Scientist: The target is a globin domain-containing protein from Trichinellida, with this sequence: MSILKEHLEKIPINATNGGLFYKTFFTVAPPEYSKFFGMDKINPADVPGMTKFQLLGQDFLKQINKFVDCASNEDAFKKEIQQFVTNHKNYNVGPSELEKAEPAFMTFLESMTGVTPEQKTAWHGFFTKFMQAVTAC

The starting minibinder is: SPPPVKNPYLGWLLVKFRETIKEHLANGEPVDDQLIEEFMEEKGVEDPEEKEEFREEVRRYFGDKLQ

Backbone model:
């Protein structure tokens, strides 16, 4: 079991944690990112109570877990990323949402569980590998 | 292909709705306007303007699958 998977197992995939992820996202992300959701501005304090962000965040957590499950197998990882890109291609949705989420995701992990130096290095490696695979698509 | 959607959130909704259509077709269940409304309720789409945008986008992307 990878260090990344062990870390993720400490964070249940549910609507509550999904909302908390997006609260963190809108706290740390550039304010213009609210436009990705059709909104001029978003108050992060309101986000955990919003069903849409609870479910969107739950889906983000599911997706990152799915990529982590494949991360030790380069072929499976590339296939999963290709499938994600293909599935979102005509809808103005791409893997760049995961890339833009990295700083917020790391802040979220720190707040939920803490992050050891070893975990931080492993996550950096994961996101580097993820972006290399996206670029190859 | 259809023009790009207005924002990535609407795109995400459409990707999820496509999956819902696929499940309904596999199970012999109807793909109709009631499904659109139930989907928005399930996903927490509450703003009337956002609901109408989603309805419009569903007709644009998946109109050939609606009954």
């Amino acid at each position: 079991m990878s260090i990344l998977k062990e870390h993720l197992e400490k964070i249940p995939i549910n609507a509550t944690n999904g909302g908390l992820f997006y609260k963190t996202f809108f706290t740390v992300a550039p304010p213009e990112y609210s436009k990705f959701f059709g909104m001029d501005k978003i108050n992060p304090a309101d986000v955990p109570g919003m069903t849409k962000f609870q479910l969107l965040g739950q889906d983000f957590l599911k997706q990152i877990n799915k990529f982590v499950d494949c991360a030790s197998n380069e072929d499976a990882f590339k296939k999963e990323i290709q499938q994600f890109v293909t599935n979102h291609k005509n809808y103005n949705v791409g893997p760049s949402e995961l890339e833009k989420a990295e700083p917020a995701f790391m802040t979220f992990l720190e707040s939920m569980t803490g992050v050891t130096p070893e975990q931080k290095t492993a996550w950096h490696g994961f996101f580097t590998k993820f972006m290399q695979a996206v670029t190859a698509c | 292909s259809p023009p790009p959607v207005k924002n990535p959130y609407l795109g995400w909704l459409l990707v999820k709705f496509r999956e819902t259509i696929k499940e309904h077709l596999a199970n012999g269940e109807p793909v109709d306007d009631q499904l659109i409304e139930e989907f928005m309720e399930e996903k927490g789409v509450e703003d009337p303007e956002e609901k109408e945008e989603f309805r419009e986008e569903v007709r644009r992307y998946f109109g050939d699958k609606l009954q």

All structures and binding outcomes here are predictions from modeled complexes, not measurements.

Binder Leu25, in helix 1, has no steady target contact. How does L25Q change binding?

Colleague: It leaves predicted binding about as is. Glutamine makes no lasting contact either, so this position probably has little say in the interface.

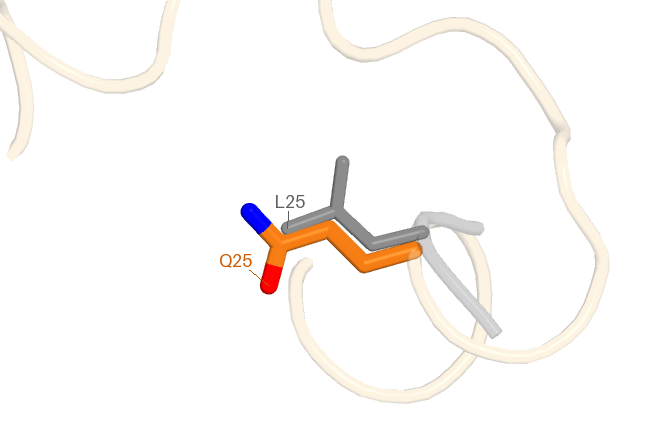
L25Q, with no target residue close enough to draw; close-ups show old side chains in gray, new ones in orange and target residues in blue. Dashes in these pictures mark polar contacts in a single prediction; the text follows the consensus of the predictions, so the two can differ.

Scientist: Arg18, in the same helix, rests against target Asn87 and hydrogen-bonds to its backbone and to Tyr91. What does R18I do to the complex?

Colleague: It weakens the modeled complex greatly, leaving no reliable pose. Isoleucine's side chain cannot donate hydrogen bonds, which likely costs the binder an anchor.

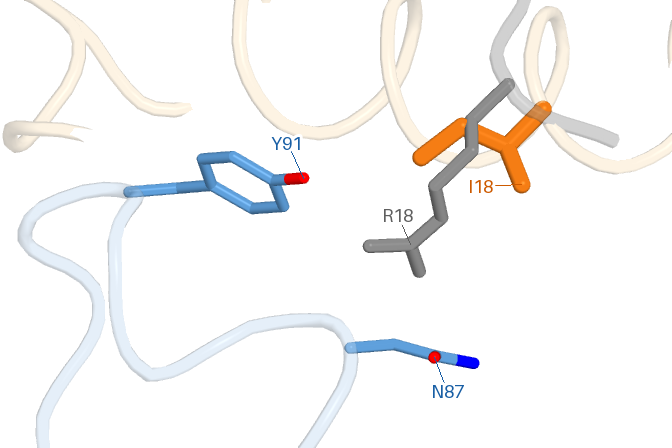
R18I beside target Asn87 and Tyr91.

Scientist: Leu14, also in helix 1, packs against target Tyr91. Tell me if L14Q compromises binding.

Colleague: Yes, predicted binding is compromised, and the binder's placement becomes uncertain. A polar amide probably covers that aromatic ring less well than leucine does.

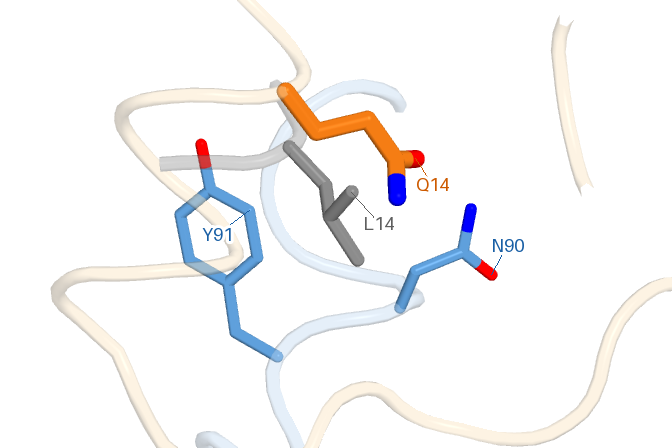
L14Q beside target Asn90 and Tyr91.

Scientist: Val5, in the binder's opening loop, touches target Tyr91 and Asn92, with a backbone hydrogen bond to the latter. Would you expect V5L to loosen the hold?

Colleague: Yes, the predicted hold loosens. No trustworthy pose emerges, but the longer side chain may keep the loop from lying close to the target.

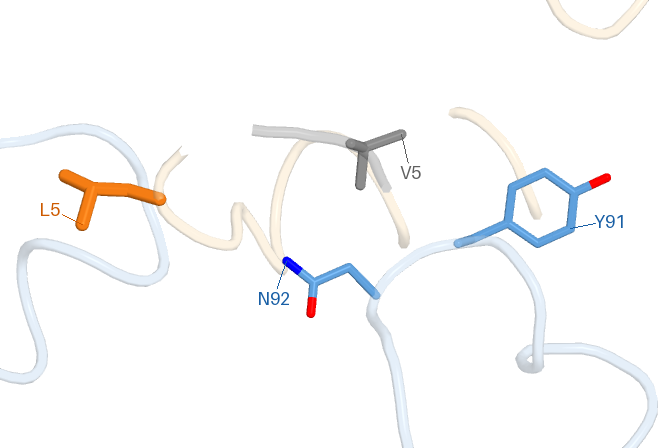
V5L laid onto the earlier pose, beside target Tyr91 and Asn92.

Scientist: Tyr61, in binder helix 3, hydrogen-bonds to the backbone of target Asn90 and leans on Tyr91. Explain briefly how Y61V changes binding.

Colleague: It erodes predicted binding. Valine only grazes Tyr91, and contacts shift elsewhere, with binder Tyr9 losing its backbone bond to target Phe36. A small, branched side chain may fill this space poorly.

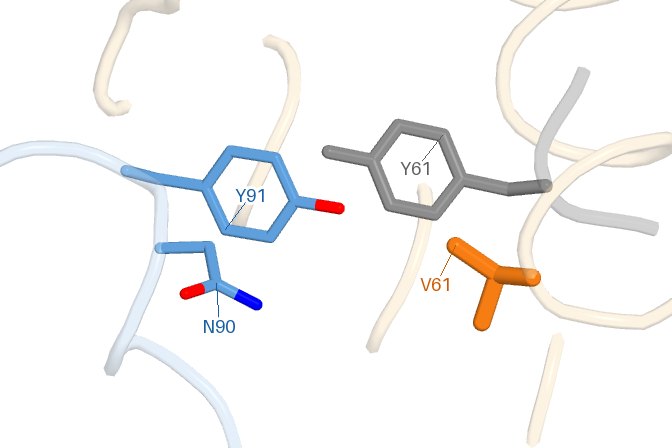
Y61V beside target Asn90 and Tyr91.

Scientist: Glu42, in binder helix 2, just brushes target Leu55. What does E42I do to the strength of the complex?

Colleague: It is predicted to weaken it, with no dependable pose. So faint an original contact doesn't explain the loss.

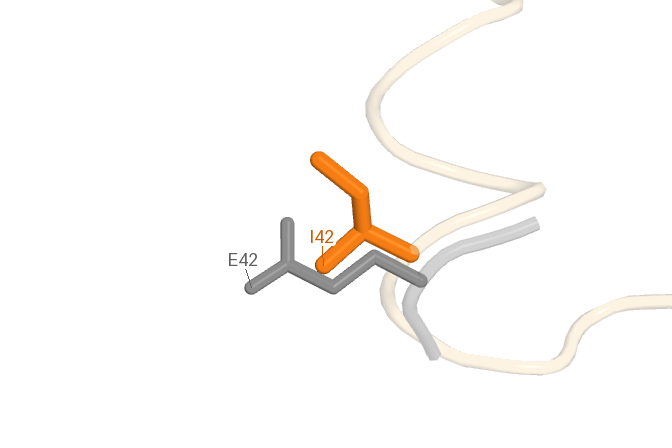
E42I, with no target residue close enough to draw.

Scientist: Tyr9, in helix 1, sits against target Phe37, Lys52 and Leu56, and bonds backbone to backbone with Phe36. Does Y9N compromise binding?

Colleague: Yes, severely, in the prediction, and the binder finds no convincing position. Small, polar asparagine presumably leaves bare the largely hydrophobic patch that the ring covers.

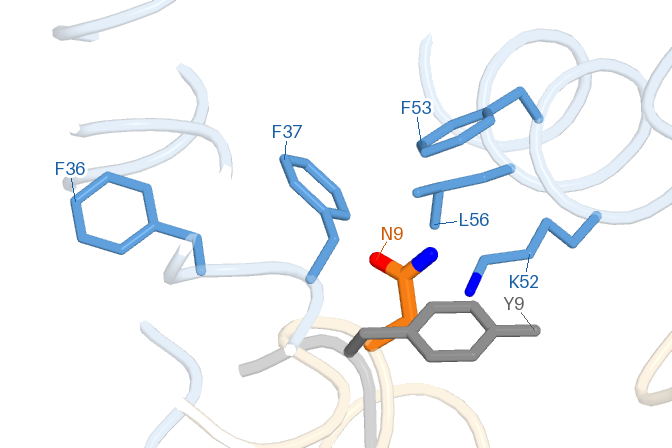
Y9N laid onto the earlier pose, beside target Phe36, Phe37, Lys52, Phe53 and Leu56.

Scientist: Val15, in helix 1, packs against target His88 and Tyr91. Would you expect V15I to loosen the hold?

Colleague: No, it tightens the predicted hold. Isoleucine keeps both contacts and reaches target Val93, although binder Phe62 comes away from Tyr91. The extra carbon probably fills the hydrophobic space better. This becomes the best design so far, and V15I carries forward.

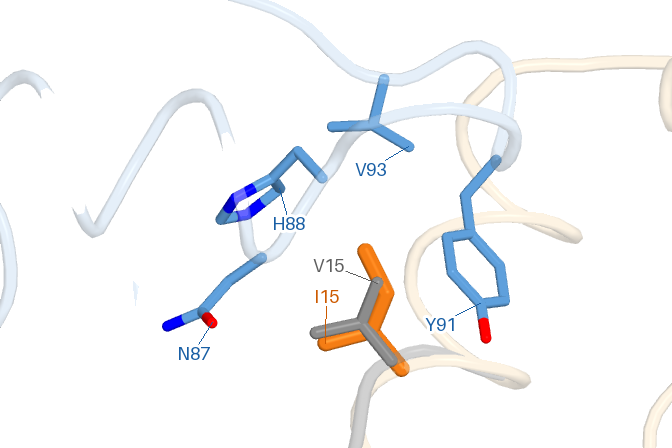
V15I beside target Asn87, His88, Tyr91 and Val93.

Scientist: Glu50, in helix 3, forms a salt bridge with target Lys52. How does E50D change binding?

Colleague: It erodes predicted binding sharply, and the pose becomes unreliable. Aspartate keeps the charge but is a carbon shorter, so it may not reach the lysine.

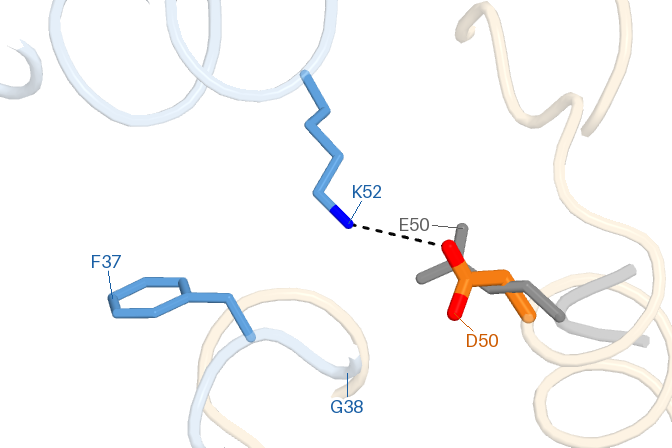
E50D beside target Phe37, Gly38 and Lys52.

Scientist: Gly44, in the loop after helix 2, lightly touches target Thr51 and Lys52. What does G44L do to the complex?

Colleague: It weakens the computed complex greatly. Leucine settles against Thr51, but binder Tyr9 loses its contact with Phe37 and its backbone bond to Phe36. The added bulk, or the loss of glycine's flexibility, may shift the binder.

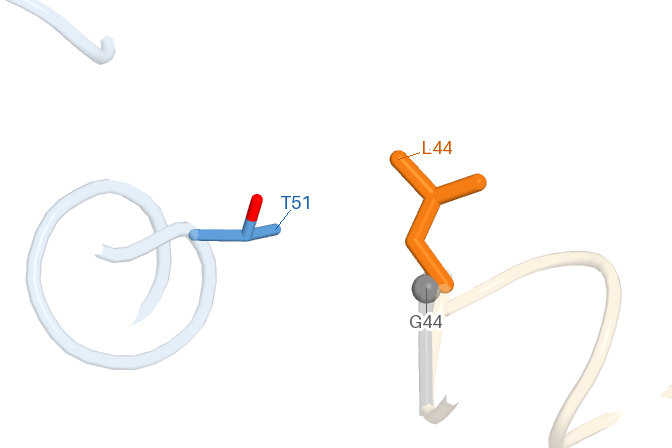
G44L beside target Thr51, with the old binder laid onto the new pose.

Scientist: Glu19, in helix 1, makes no lasting target contact. Tell me if E19K compromises binding.

Colleague: Yes, predicted binding suffers badly. Lysine has no steady contact either, yet Arg18 loses its bond to target Asn87, and Ile15 leaves Val93. Reversing the charge near binder Lys16 and Arg18 may unsettle this stretch.

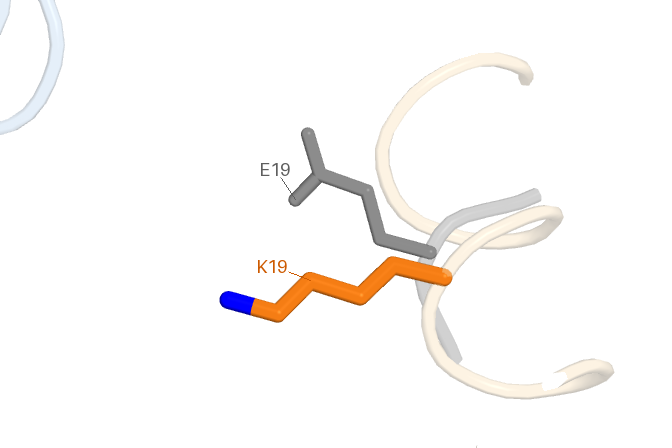
E19K, with no target residue close enough to draw.

Scientist: Arg18 hydrogen-bonds to target Tyr91 and the Asn87 backbone in the best design so far. Would R18Q loosen the hold?

Colleague: Yes, the modeled hold loosens. Glutamine keeps the bond to Tyr91 but not to Asn87, and Ile15 again leaves Val93. Together with the isoleucine result, this suggests arginine's long reach and hydrogen-bonding tip both matter.

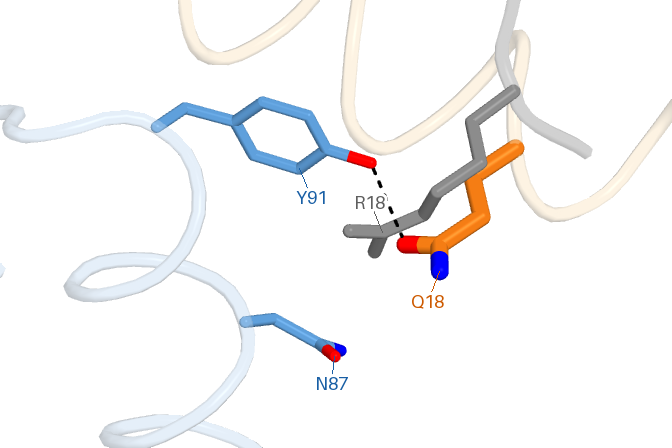
R18Q beside target Asn87 and Tyr91.

Scientist: Lys43, in helix 2, skims target Thr51, Lys52 and Leu55. Explain how K43N changes binding.

Colleague: Predicted binding stays about the same. Asparagine skims the same residues, suggesting a peripheral position. Binder Trp12 loses its contact with Leu55 and its hydrogen bond to Asp59, at no evident cost. The change isn't kept.

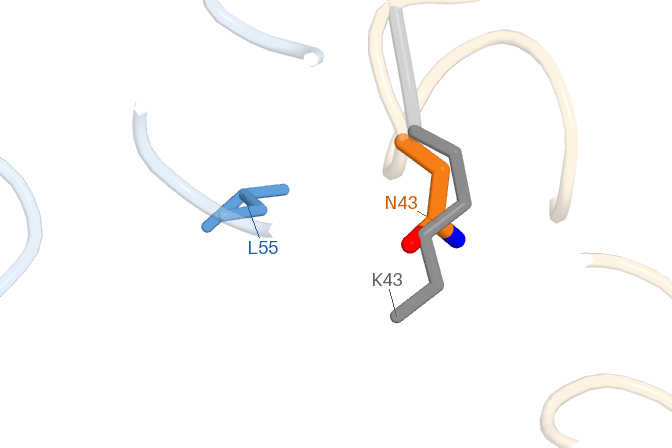
K43N beside target Leu55.

Scientist: Back to Leu14, which lies against target Tyr91. What does L14I do to the strength of the complex?

Colleague: It weakens it in the prediction. Isoleucine has no steady target contact, and binder Arg18 and Tyr61 lose their bonds to the target's backbone. With glutamine also faring worse, leucine's shape seems to matter beyond being hydrophobic.

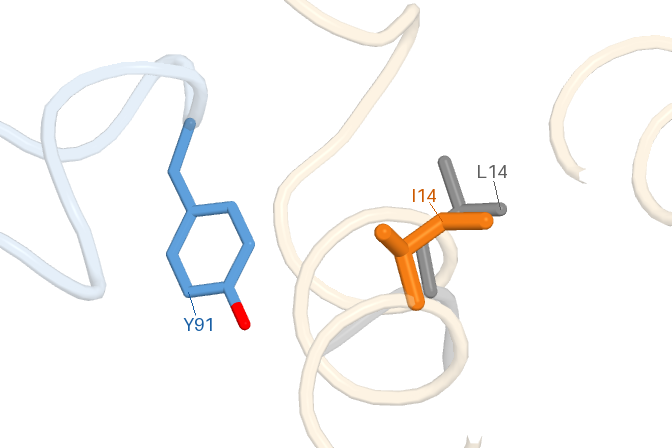
L14I beside target Tyr91.

Scientist: Leu10, in helix 1, has no persistent target contact. Does L10I compromise binding?

Colleague: It doesn't; it strengthens predicted binding greatly. Isoleucine has no steady contact either, but the opening loop's hydrogen bonds rearrange. Binder Val5 bonds backbone to backbone with target Asn90, Lys6 takes over its bond to Asn92, and Asn7 replaces Tyr9 in bonding to the Phe36 backbone. The effect is probably indirect, through seating that loop. The best design so far now carries L10I/V15I.

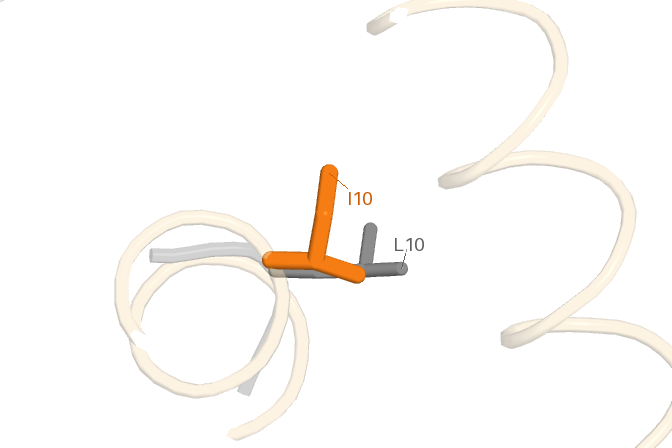
L10I, with no target residue close enough to draw.

Scientist: Tyr61 still meets target Tyr91 and bonds to the Asn90 backbone. Would you expect Y61Q to loosen the hold?

Colleague: Yes, the predicted hold loosens a great deal. Glutamine touches and hydrogen-bonds to Tyr91, but binder Asn7 lets go of target Phe36, and Pro8 of Tyr33. The flexible amide may favor a pose that suits the opening loop poorly.

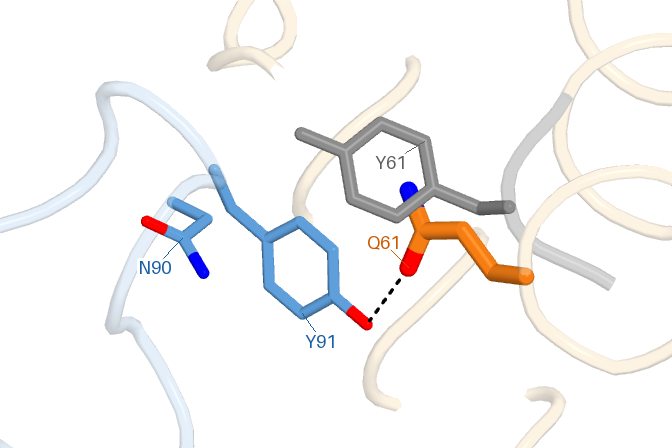
Y61Q beside target Asn90 and Tyr91.

Scientist: Glu49, in helix 3, makes a salt bridge with target Lys41. How does E49D change binding?

Colleague: It leaves computed binding essentially as is. Aspartate keeps the bridge, perhaps because this lysine sits in a loop and can adjust. The best design so far retains glutamate.

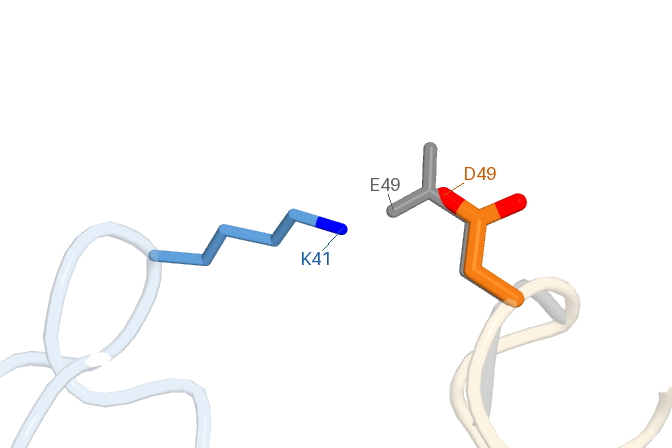
E49D beside target Lys41.

Scientist: What does Y61H do to the complex, given Tyr61's contact with target Tyr91 and its bond to the Asn90 backbone?

Colleague: It strengthens the predicted complex, so the change is kept. Histidine only grazes Tyr91 and lacks the Asn90 bond, so direct contacts don't explain the gain. Since valine and glutamine both fare worse than tyrosine, a flat ring may be what suits this position.

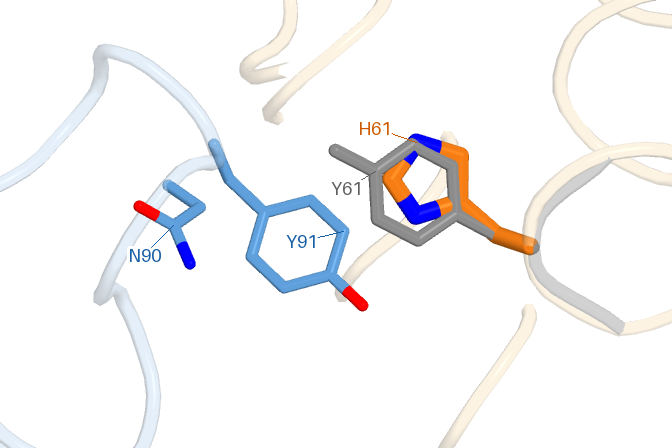
Y61H beside target Asn90 and Tyr91.

Scientist: Which design is best overall, and what does this target want from a binder?

Colleague: The best carries L10I/V15I/Y61H, and is predicted to bind far better than the start, with a confidently modeled interface. Its sequence is: SPPPVKNPYIGWLLIKFRETIKEHLANGEPVDDQLIEEFMEEKGVEDPEEKEEFREEVRRHFGDKLQ

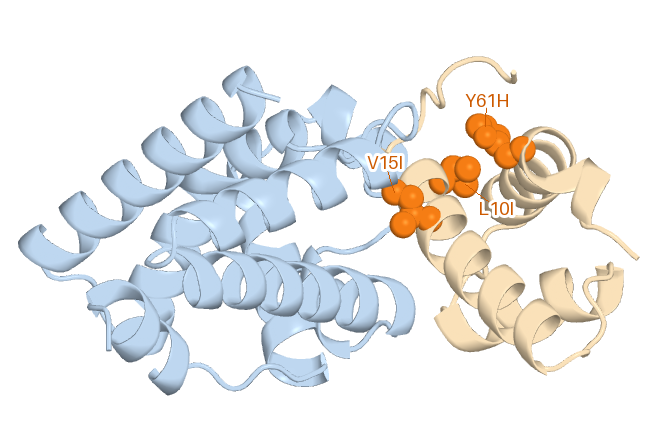
The final complex, with the target pale blue, the binder pale orange and the changed side chains as orange spheres.

Colleague: The predictions favor hydrophobic side chains of the right shape along binder helix 1: Tyr9 against target Phe37, Lys52 and Leu56, Leu14 against Tyr91, and Ile15 against His88 and Tyr91. Binder Trp12 covers Leu55 and Leu56, and Lys16 pairs with Asp59, though neither position is varied here.

They also favor long polar side chains, with Arg18 reaching the target's Asn87 backbone and Glu50 reaching Lys52, while either acid at binder position 49 serves Lys41. The opening loop, with Val5 retained, hydrogen-bonds to target Phe36, Asn90 and Asn92. Ile10 and His61 help despite little or no direct contact.

In the binder, the predictions argue against shortening Arg18 or Glu50, putting polar amides at 9, 14 or 61, enlarging Val5 or Gly44, making Glu42 hydrophobic, or reversing the charge of Glu19.